Nanobody variants against a bacterial DUF2958 domain-containing protein

A glutamate on one strand of the target, a bacterial DUF2958 domain-containing protein, meets all three CDR loops of the starting nanobody. The structures here are computed, and every change in binding is likewise a prediction rather than a measurement.

Target sequence: MKLLTKEIEKKLPPLSTNDNKKPEDIQIIIKFFHAYSNWTWYAIEGEREGDDFVFYGYVRGCENELGHFSLSELEEIRIKGIGIERDMYFGKHSLAEAMAKRL

Starting nanobody: QVQLVESGGALVQPGGSLRLSCAASGFTFSIDSMRWYRQAPGKEREWVAAIYRQFVVTTYEDSVKGRFTISRDDARNTVYLQMNSLKPEDTAVYYCAARERGRRVPGLPLEGIDHWGQGTQVTVSS

Predicted complex (target, then binder):
């Protein structure tokens, strides 16, 4: 599945756009996930860097943390032979909801 | 090149306080988070606190919430860990750590840390 489309790319504000906002006022734009693990990436910002695309957001994995992750990194991930997917049914949710484990 | 040097470790009585410092050099815009970890004798190194460059957000491990505060002095390129109401179970070597932007996907365990300090010993003993 294509993780980033031009339609979705247009919805992402540039990196650092949300720096002055509280997590409850920050909208998650994209949810990426792995179907056979508990790894989830919640992207709130992104911009093109060279031939790649860099996201910023909240990652739920072995540790839960904010950080940058790239489209190429997501496309390369294979866990039990299964790649990363984009949640096509993800609704409107705040960063605060993801960080509080309400998603 | 990022270099991290911890200081401030000492022997203190239960209920006491300490402030650890982590002097950083070579600090760049590429750092996603500065973090404190600790390792008690016979145990694995564990995360304690993190401060993120964006949002000025801080996070803490549950057992230290309300007692420990991570903070940052940009003018001195130093990260602090203020430790209050210290308990014997806080005895450990405390490590300053940094995660660089773009080197590894966030959420990885200890192997995802790009830079470690040498550690500073904190001993809480009656």
């Amino acid at each position: 599945m294509k993780l980033l489309t031009k339609e979705i790319e247009k919805k992402l504000p540039p990196l650092s756009t949300n720096d002055n906002k509280k997590p409850e006022d920050i909208q998650i734009i994209i949810k990426f996930f792995h179907a056979y693990s508990n790894w989830t990436w919640y992207a709130i910002e992104g911009e093109r860097e060279g031939d790649d695309f860099v996201f910023y957001g909240y990652v739920r994995g072995c540790e839960n943390e904010l950080g940058h992750f790239s489209l190429s990194e997501l496309e390369e991930i294979r866990i039990k032979g299964i790649g990363i997917e984009r949640d096509m049914y993800f609704g409107k949710h705040s960063l605060a909801e993801a960080m509080a484990k309400r998603l | 090149q990022v270099q991290l040097v911890e200081s401030g470790g000492a022997l203190v009585q239960p209920g006491g306080s300490l402030r650890l410092s982590c002097a950083a050099s070579g600090f760049t815009f590429s750092i996603d988070s500065m973090r404190w970890y600790r390792q008690a004798p016979g145990k694995e190194r564990e995360w304690v606190a993190a401060i993120y460059r964006q949002f000025v957000v801080t996070t803490y491990e549950d057992s230290v919430k309300g007692r420990f505060t991570i903070s940052r002095d940009d003018a001195r390129n130093t990260v602090y860990l203020q430790m209050n109401s210290l308990k014997p179970e806080d005895t450990a070597v405390y490590y300053c750590a940094a995660r660089e932007r773009g080197r590894r996907v966030p959420g990885l365990p200890l192997e995802g840390i790009d830079h470690w300090g040498q550690g500073t010993q904190v001993t809480v003993s009656s």

Numbering is sequential along each chain, not by an antibody scheme, and residues belong to the binder unless marked as the target's. The glutamate is target E65, which forms salt bridges with the binder's R35 and R99. Each design is made from and compared with the reference, the best design so far, initially the starting nanobody. Substitutions carry forward only where stated.

Design 1. R99H+P106A is predicted to weaken binding. In CDR3, R99 pairs with target E65, while P106 rests against target V59, E65, G67 and H68. The variant cannot be placed reliably, but lost charge or a smaller packing surface could be responsible.

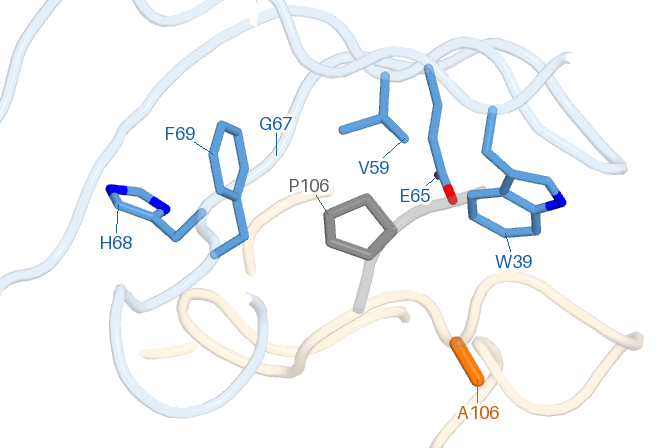
P106A near target V59, E65 and H68, with the old side chain gray, the new one orange and target residues blue. Each close-up shows one of several predicted models, with close polar atoms joined by dashes; some don't hold up in repeat predictions, and the text doesn't count them.

Design 2. With R99K+G102K, predicted binding is weaker. Lysine keeps the charge that R99 offers target E65 but has less reach, and G102, which only grazes target E73, gains a long side chain. The new contacts are uncertain, and neither substitution can be singled out.

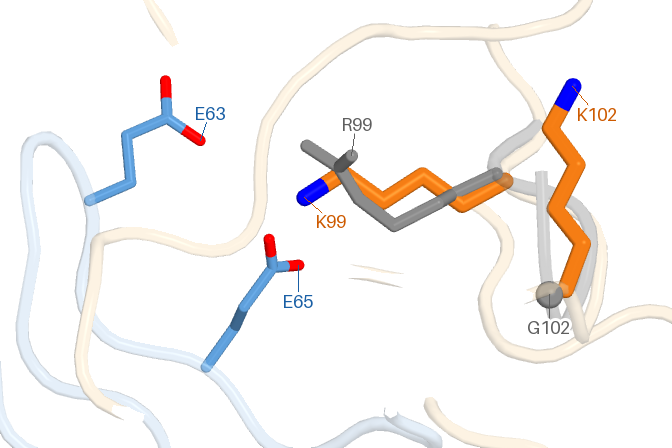
R99K+G102K with target E63 and E65.

Design 3. Y52L+G102H is expected to be a weaker binder. The ring of Y52 in CDR2 lies against target E65 and L66. Leucine may cover them less well, or histidine may constrain CDR3, but there is no dependable structure to decide.

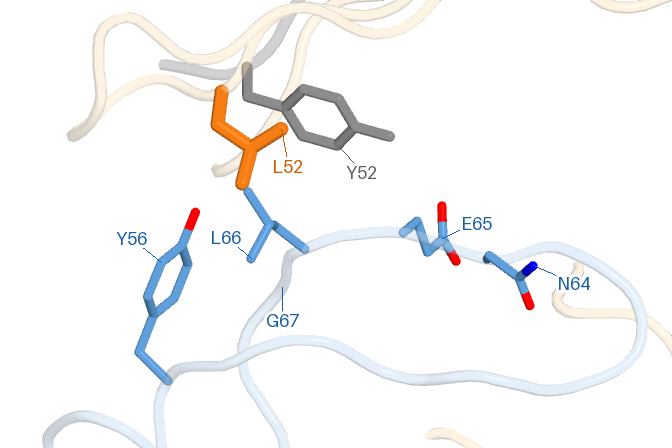
Y52L beside target E65 and L66.

Design 4. D32S+V105W is predicted to be damaging. D32 in CDR1 hydrogen-bonds to the backbone and side chain of target H68, and V105 sits against target W41 and E73. The variant's placement is unresolved; serine may fall short, or tryptophan may be too bulky.

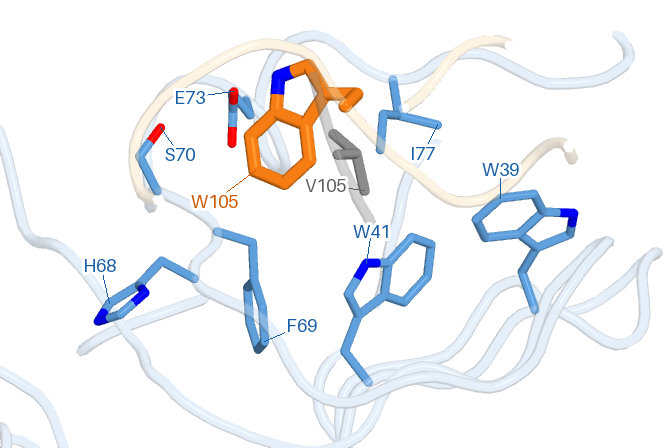
V105W among target W39, W41 and E73.

Design 5. Predicted binding is weaker for D32T+R99N. Neutral side chains replace the charged partners of target H68 and E65. Asparagine cannot form the salt bridge, a plausible cost, although the variant's contacts are unknown.

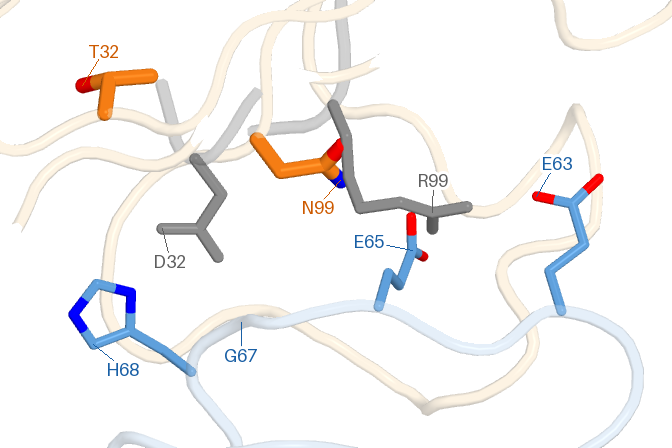
D32T+R99N with target E65 and H68.

Design 6. D32H+F55M is predicted to weaken binding. Besides changing the partner of target H68, it removes a CDR2 ring that contacts target N18, D19, I26, I44, Y56 and L66. Flexible methionine may fill that space less well, though no reliable model shows this.

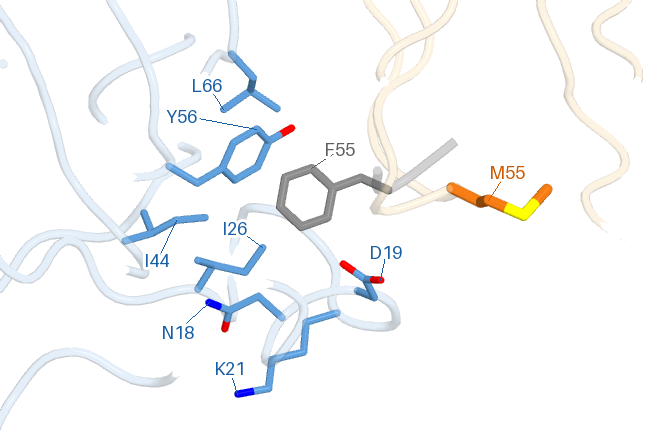
F55M among target I26, I44, Y56 and L66.

Design 7. R35H is predicted to be probably damaging. R35 in CDR1 bridges target E63 and E65, and a shorter, mostly neutral histidine is unlikely to do both. Where it would sit remains unclear.

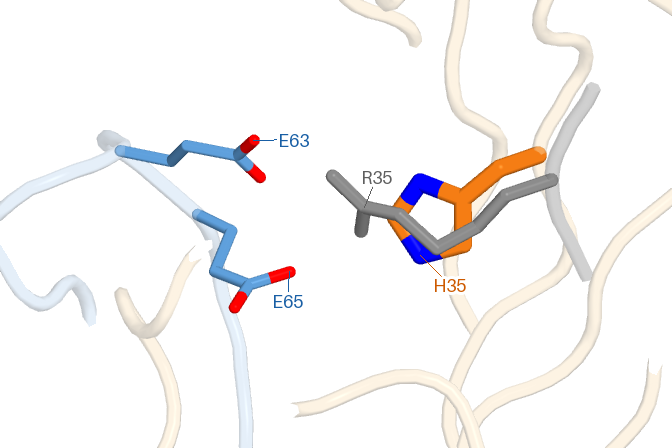
R35H beside target E63 and E65.

Design 8. S33K+F55Y is expected to be a weaker binder. S33 only brushes target E65, while F55 occupies a partly hydrophobic patch. Lysine's length or tyrosine's hydroxyl may be hard to accommodate, but the complex is too uncertain to tell.

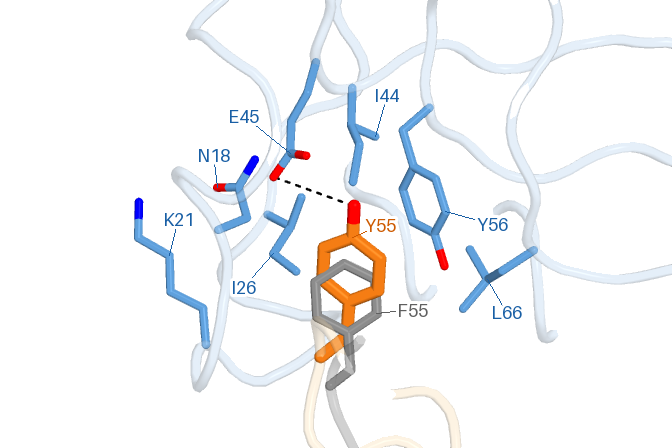
F55Y near target I26, I44, Y56 and L66.

Design 9. With Y52F+L108I, predicted binding is weaker. Y52 loses its hydroxyl beside target E65 and L66, and L108 changes its branching against target W39. The old contacts do not explain the result, and new ones cannot be assigned.

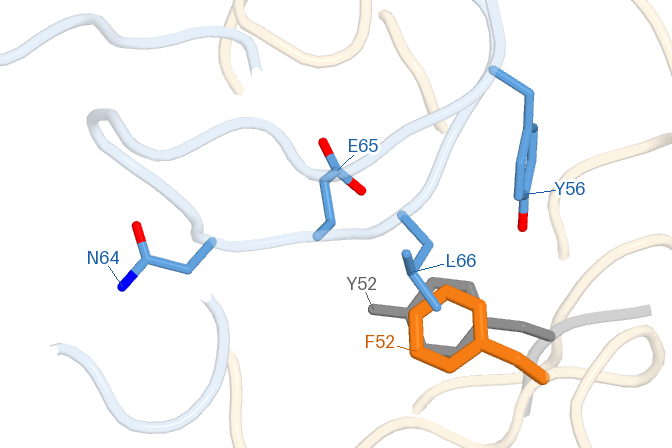
Y52F with target E65 and L66.

Design 10. Y52W+Q54Y is predicted to be damaging. Q54 hydrogen-bonds to target S16 and Y56, and Y52 lies over target E65 and L66. Two larger side chains may crowd CDR2, though the variant has no trustworthy placement.

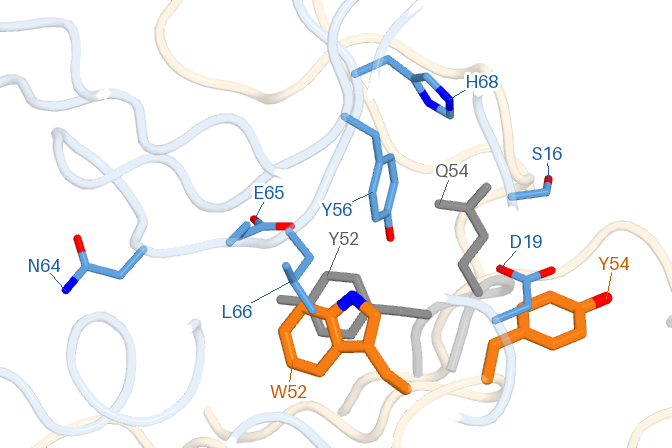
Y52W+Q54Y near target S16, Y56, E65 and L66.

Design 11. P106M+G107M is predicted to strengthen binding greatly. Previously, P106 lies across the strand around target E65, and the G107 backbone hydrogen-bonds to target C62, E63 and E65. Now the nanobody shifts: M106 only skims target W39, while M107 nestles against target W39, I77 and I79, a hydrophobic surface suited to methionine. Framework Y37 and W47 reach target E63, and Y52 hydrogen-bonds to the backbone of target L66. D32 loses its bonds to target H68, and R99 its packing against target E65. The gain may reflect this whole rearrangement, and neither substitution is tested alone. Both carry forward in the new reference.

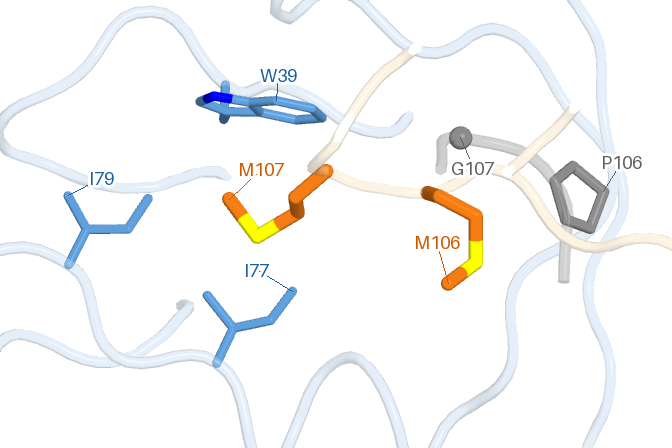
P106M+G107M with target W39, I77 and I79.

Design 12. Predicted binding is stronger with Q54R. In the shifted complex, Q54 merely leans on target D19. Arginine adds salt bridges to target D19 and E45, packing against target Y56 and a backbone hydrogen bond with target N20, although F55 loses touch with target D19. Matching this acidic pair with a positive charge likely explains the gain. This design becomes the reference.

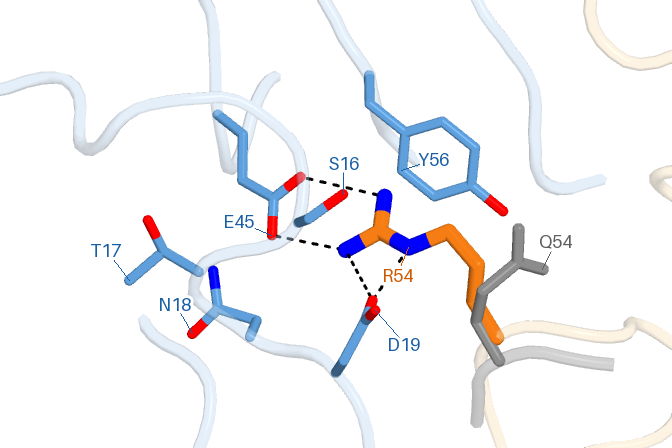
Q54R near target D19, E45 and Y56.

Design 13. R35Y is expected to be a much weaker binder. Salt bridges to target E63 and E65 give way to a hydrogen bond with the latter, and P109 parts from target E63. A new bond from R99 to the backbone of target L66 apparently does not compensate. As histidine tentatively suggests too, position 35 seems to need a positive charge.

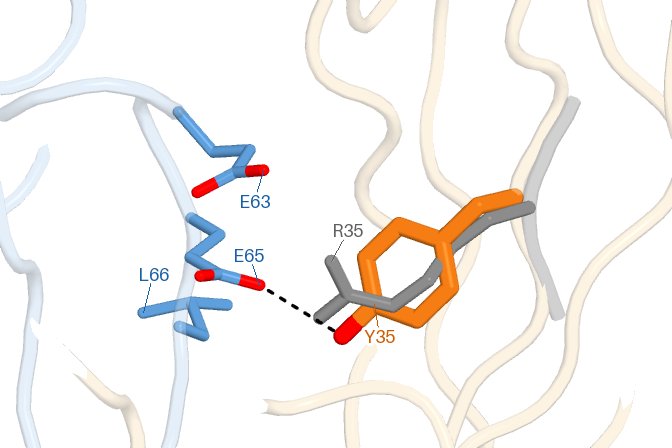
R35Y beside target E63, E65 and L66.

Design 14. D32I+F55R is predicted to be severely damaging. D32 now hardly reaches target Y56, whereas F55 contacts target N18, I26, Y56 and L66. A charge in that largely nonpolar patch may be costly, but without a credible structure, isoleucine's part stays open.

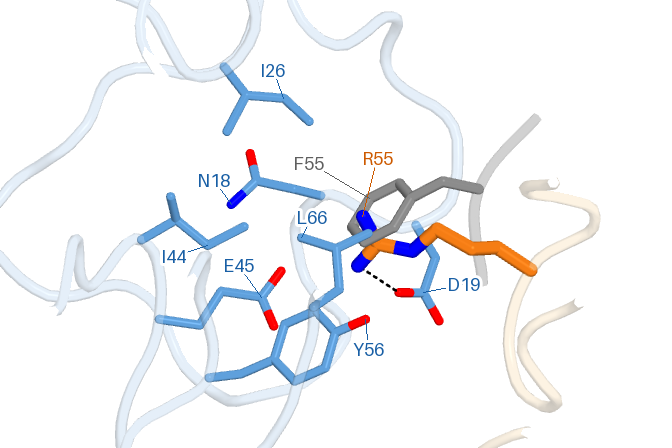
F55R among target N18, I26, Y56 and L66.

Design 15. R54Q+F55G is predicted to strengthen binding. Position 54 gives up its salt bridges and just rests against target D19, and G55 keeps none of the ring's steady contacts. Neighbouring R53 takes over the pairing with target D19 and E45. The sequence differs from design 11 only by F55G, which isolates that substitution as favorable; removing the ring plausibly gives R53 the room or flexibility to reach the acids. This design is the new reference.

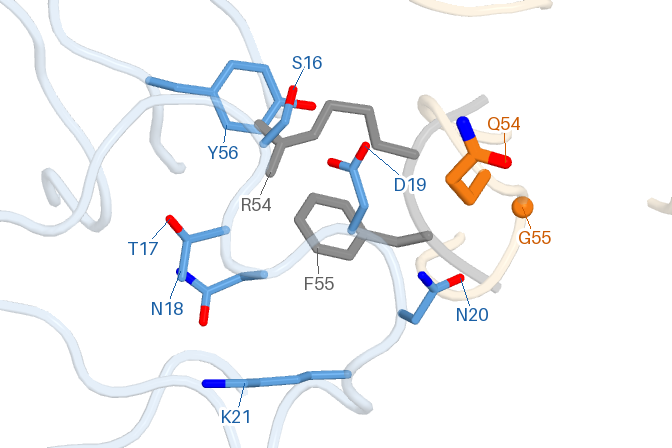
R54Q+F55G with target N18, D19 and Y56.

Design 16. Predicted binding is far weaker for Y52D+M107V. Y52 covers target E65 and L66 and bonds to the latter's backbone, while M107 contacts target W39. Aspartate may be repelled by the glutamate, and valine may be too short, but the new arrangement is undetermined.

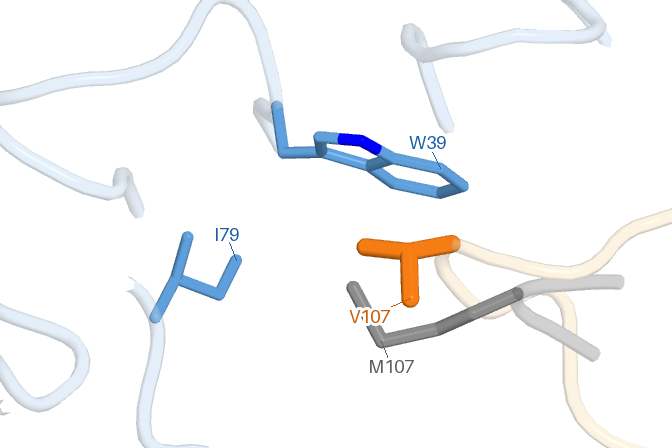
M107V near target W39 and I79.

Design 17. R99W is predicted to weaken binding sharply. Tryptophan lies against target E65 but cannot replace the salt bridge. Also lost are the Y37 hydrogen bond to target E63 and the packing of Y52 and P109 against target E65 and C62, respectively. Both lost charge and added bulk may contribute.

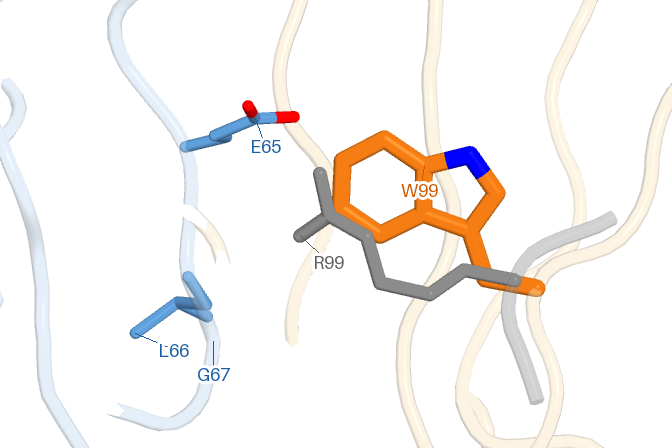
R99W beside target E65, L66 and G67.

Design 18. R53N+M107I is expected to be a weaker binder. R53 pairs with target D19 and E45 and touches target Y56, whereas N53 makes no lasting contact. I107 keeps target W39 and adds target I77, so the missing salt bridges are the likelier cause, though not an isolated one.

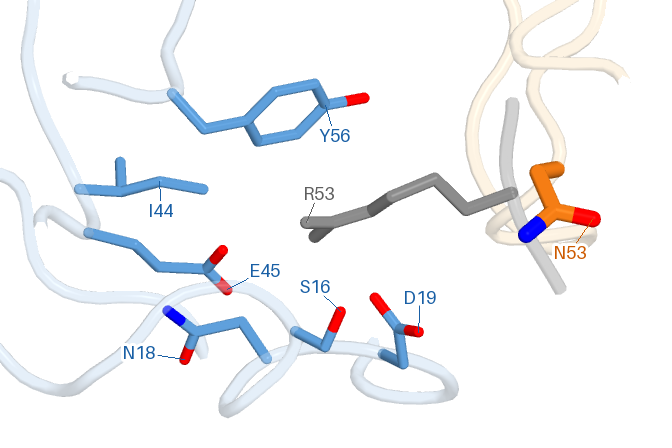
R53N near target D19, E45 and Y56.

Design 19. Y52D+V56I is predicted to be highly damaging. D52 still touches target L66 but loses the hydrogen bond and the contact with target E65. I56 retains target N20 but not target K22. Q54 gains a hydrogen bond to target D19, while R53 loses its packing there and its bridge to target E45. Both designs containing Y52D fare very poorly, suggesting that aspartate is ill suited beside target E65.

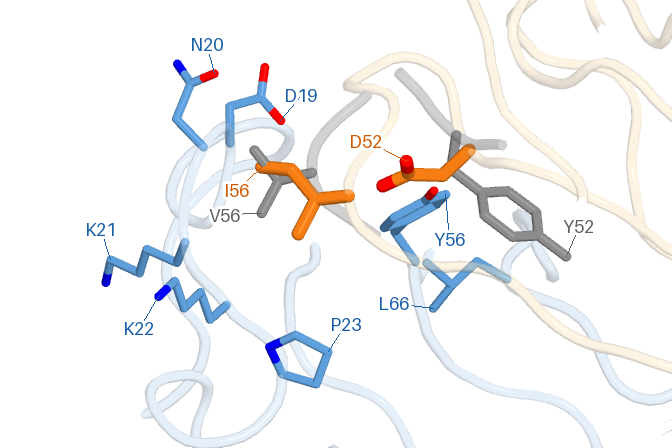
Y52D+V56I with target N20, K22 and L66.

The best design overall is design 15, which carries F55G+P106M+G107M relative to the start and is predicted to bind far more strongly.

Final nanobody: QVQLVESGGALVQPGGSLRLSCAASGFTFSIDSMRWYRQAPGKEREWVAAIYRQGVVTTYEDSVKGRFTISRDDARNTVYLQMNSLKPEDTAVYYCAARERGRRVMMLPLEGIDHWGQGTQVTVSS

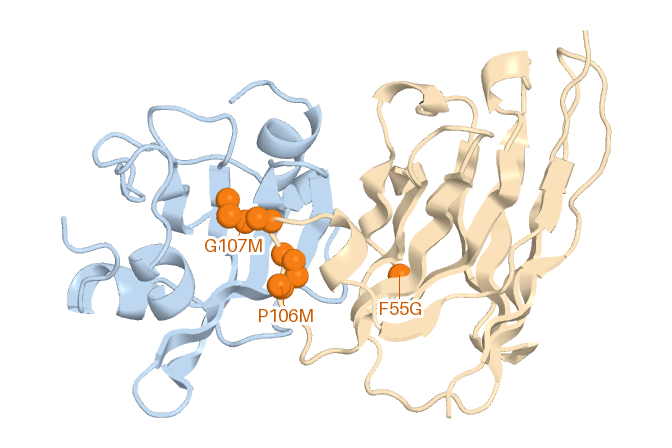
The whole final complex, with the target pale blue, the binder pale orange and side chains that differ from the start as orange spheres.

The predictions favor a binder that meets this target's acidic patches with arginines: R35 at target E63 and E65, R99 at target E65, and R53 at target D19 and E45. They also favor tyrosine at 52 over target E65 and L66, glycine at 55 in the shifted complex, and methionines at 106 and 107 together, the latter against target W39. The final model draws further contacts from Y37 and W47 at target E63, V105 along target V59, E65 and G67, and R104 at target E49 and E73, though none is tested alone. The predictions argue against aromatic replacements at 35 or 99 and, on the less certain evidence of paired substitutions, against an acid at 52, a short neutral side chain at 53 or arginine at 55.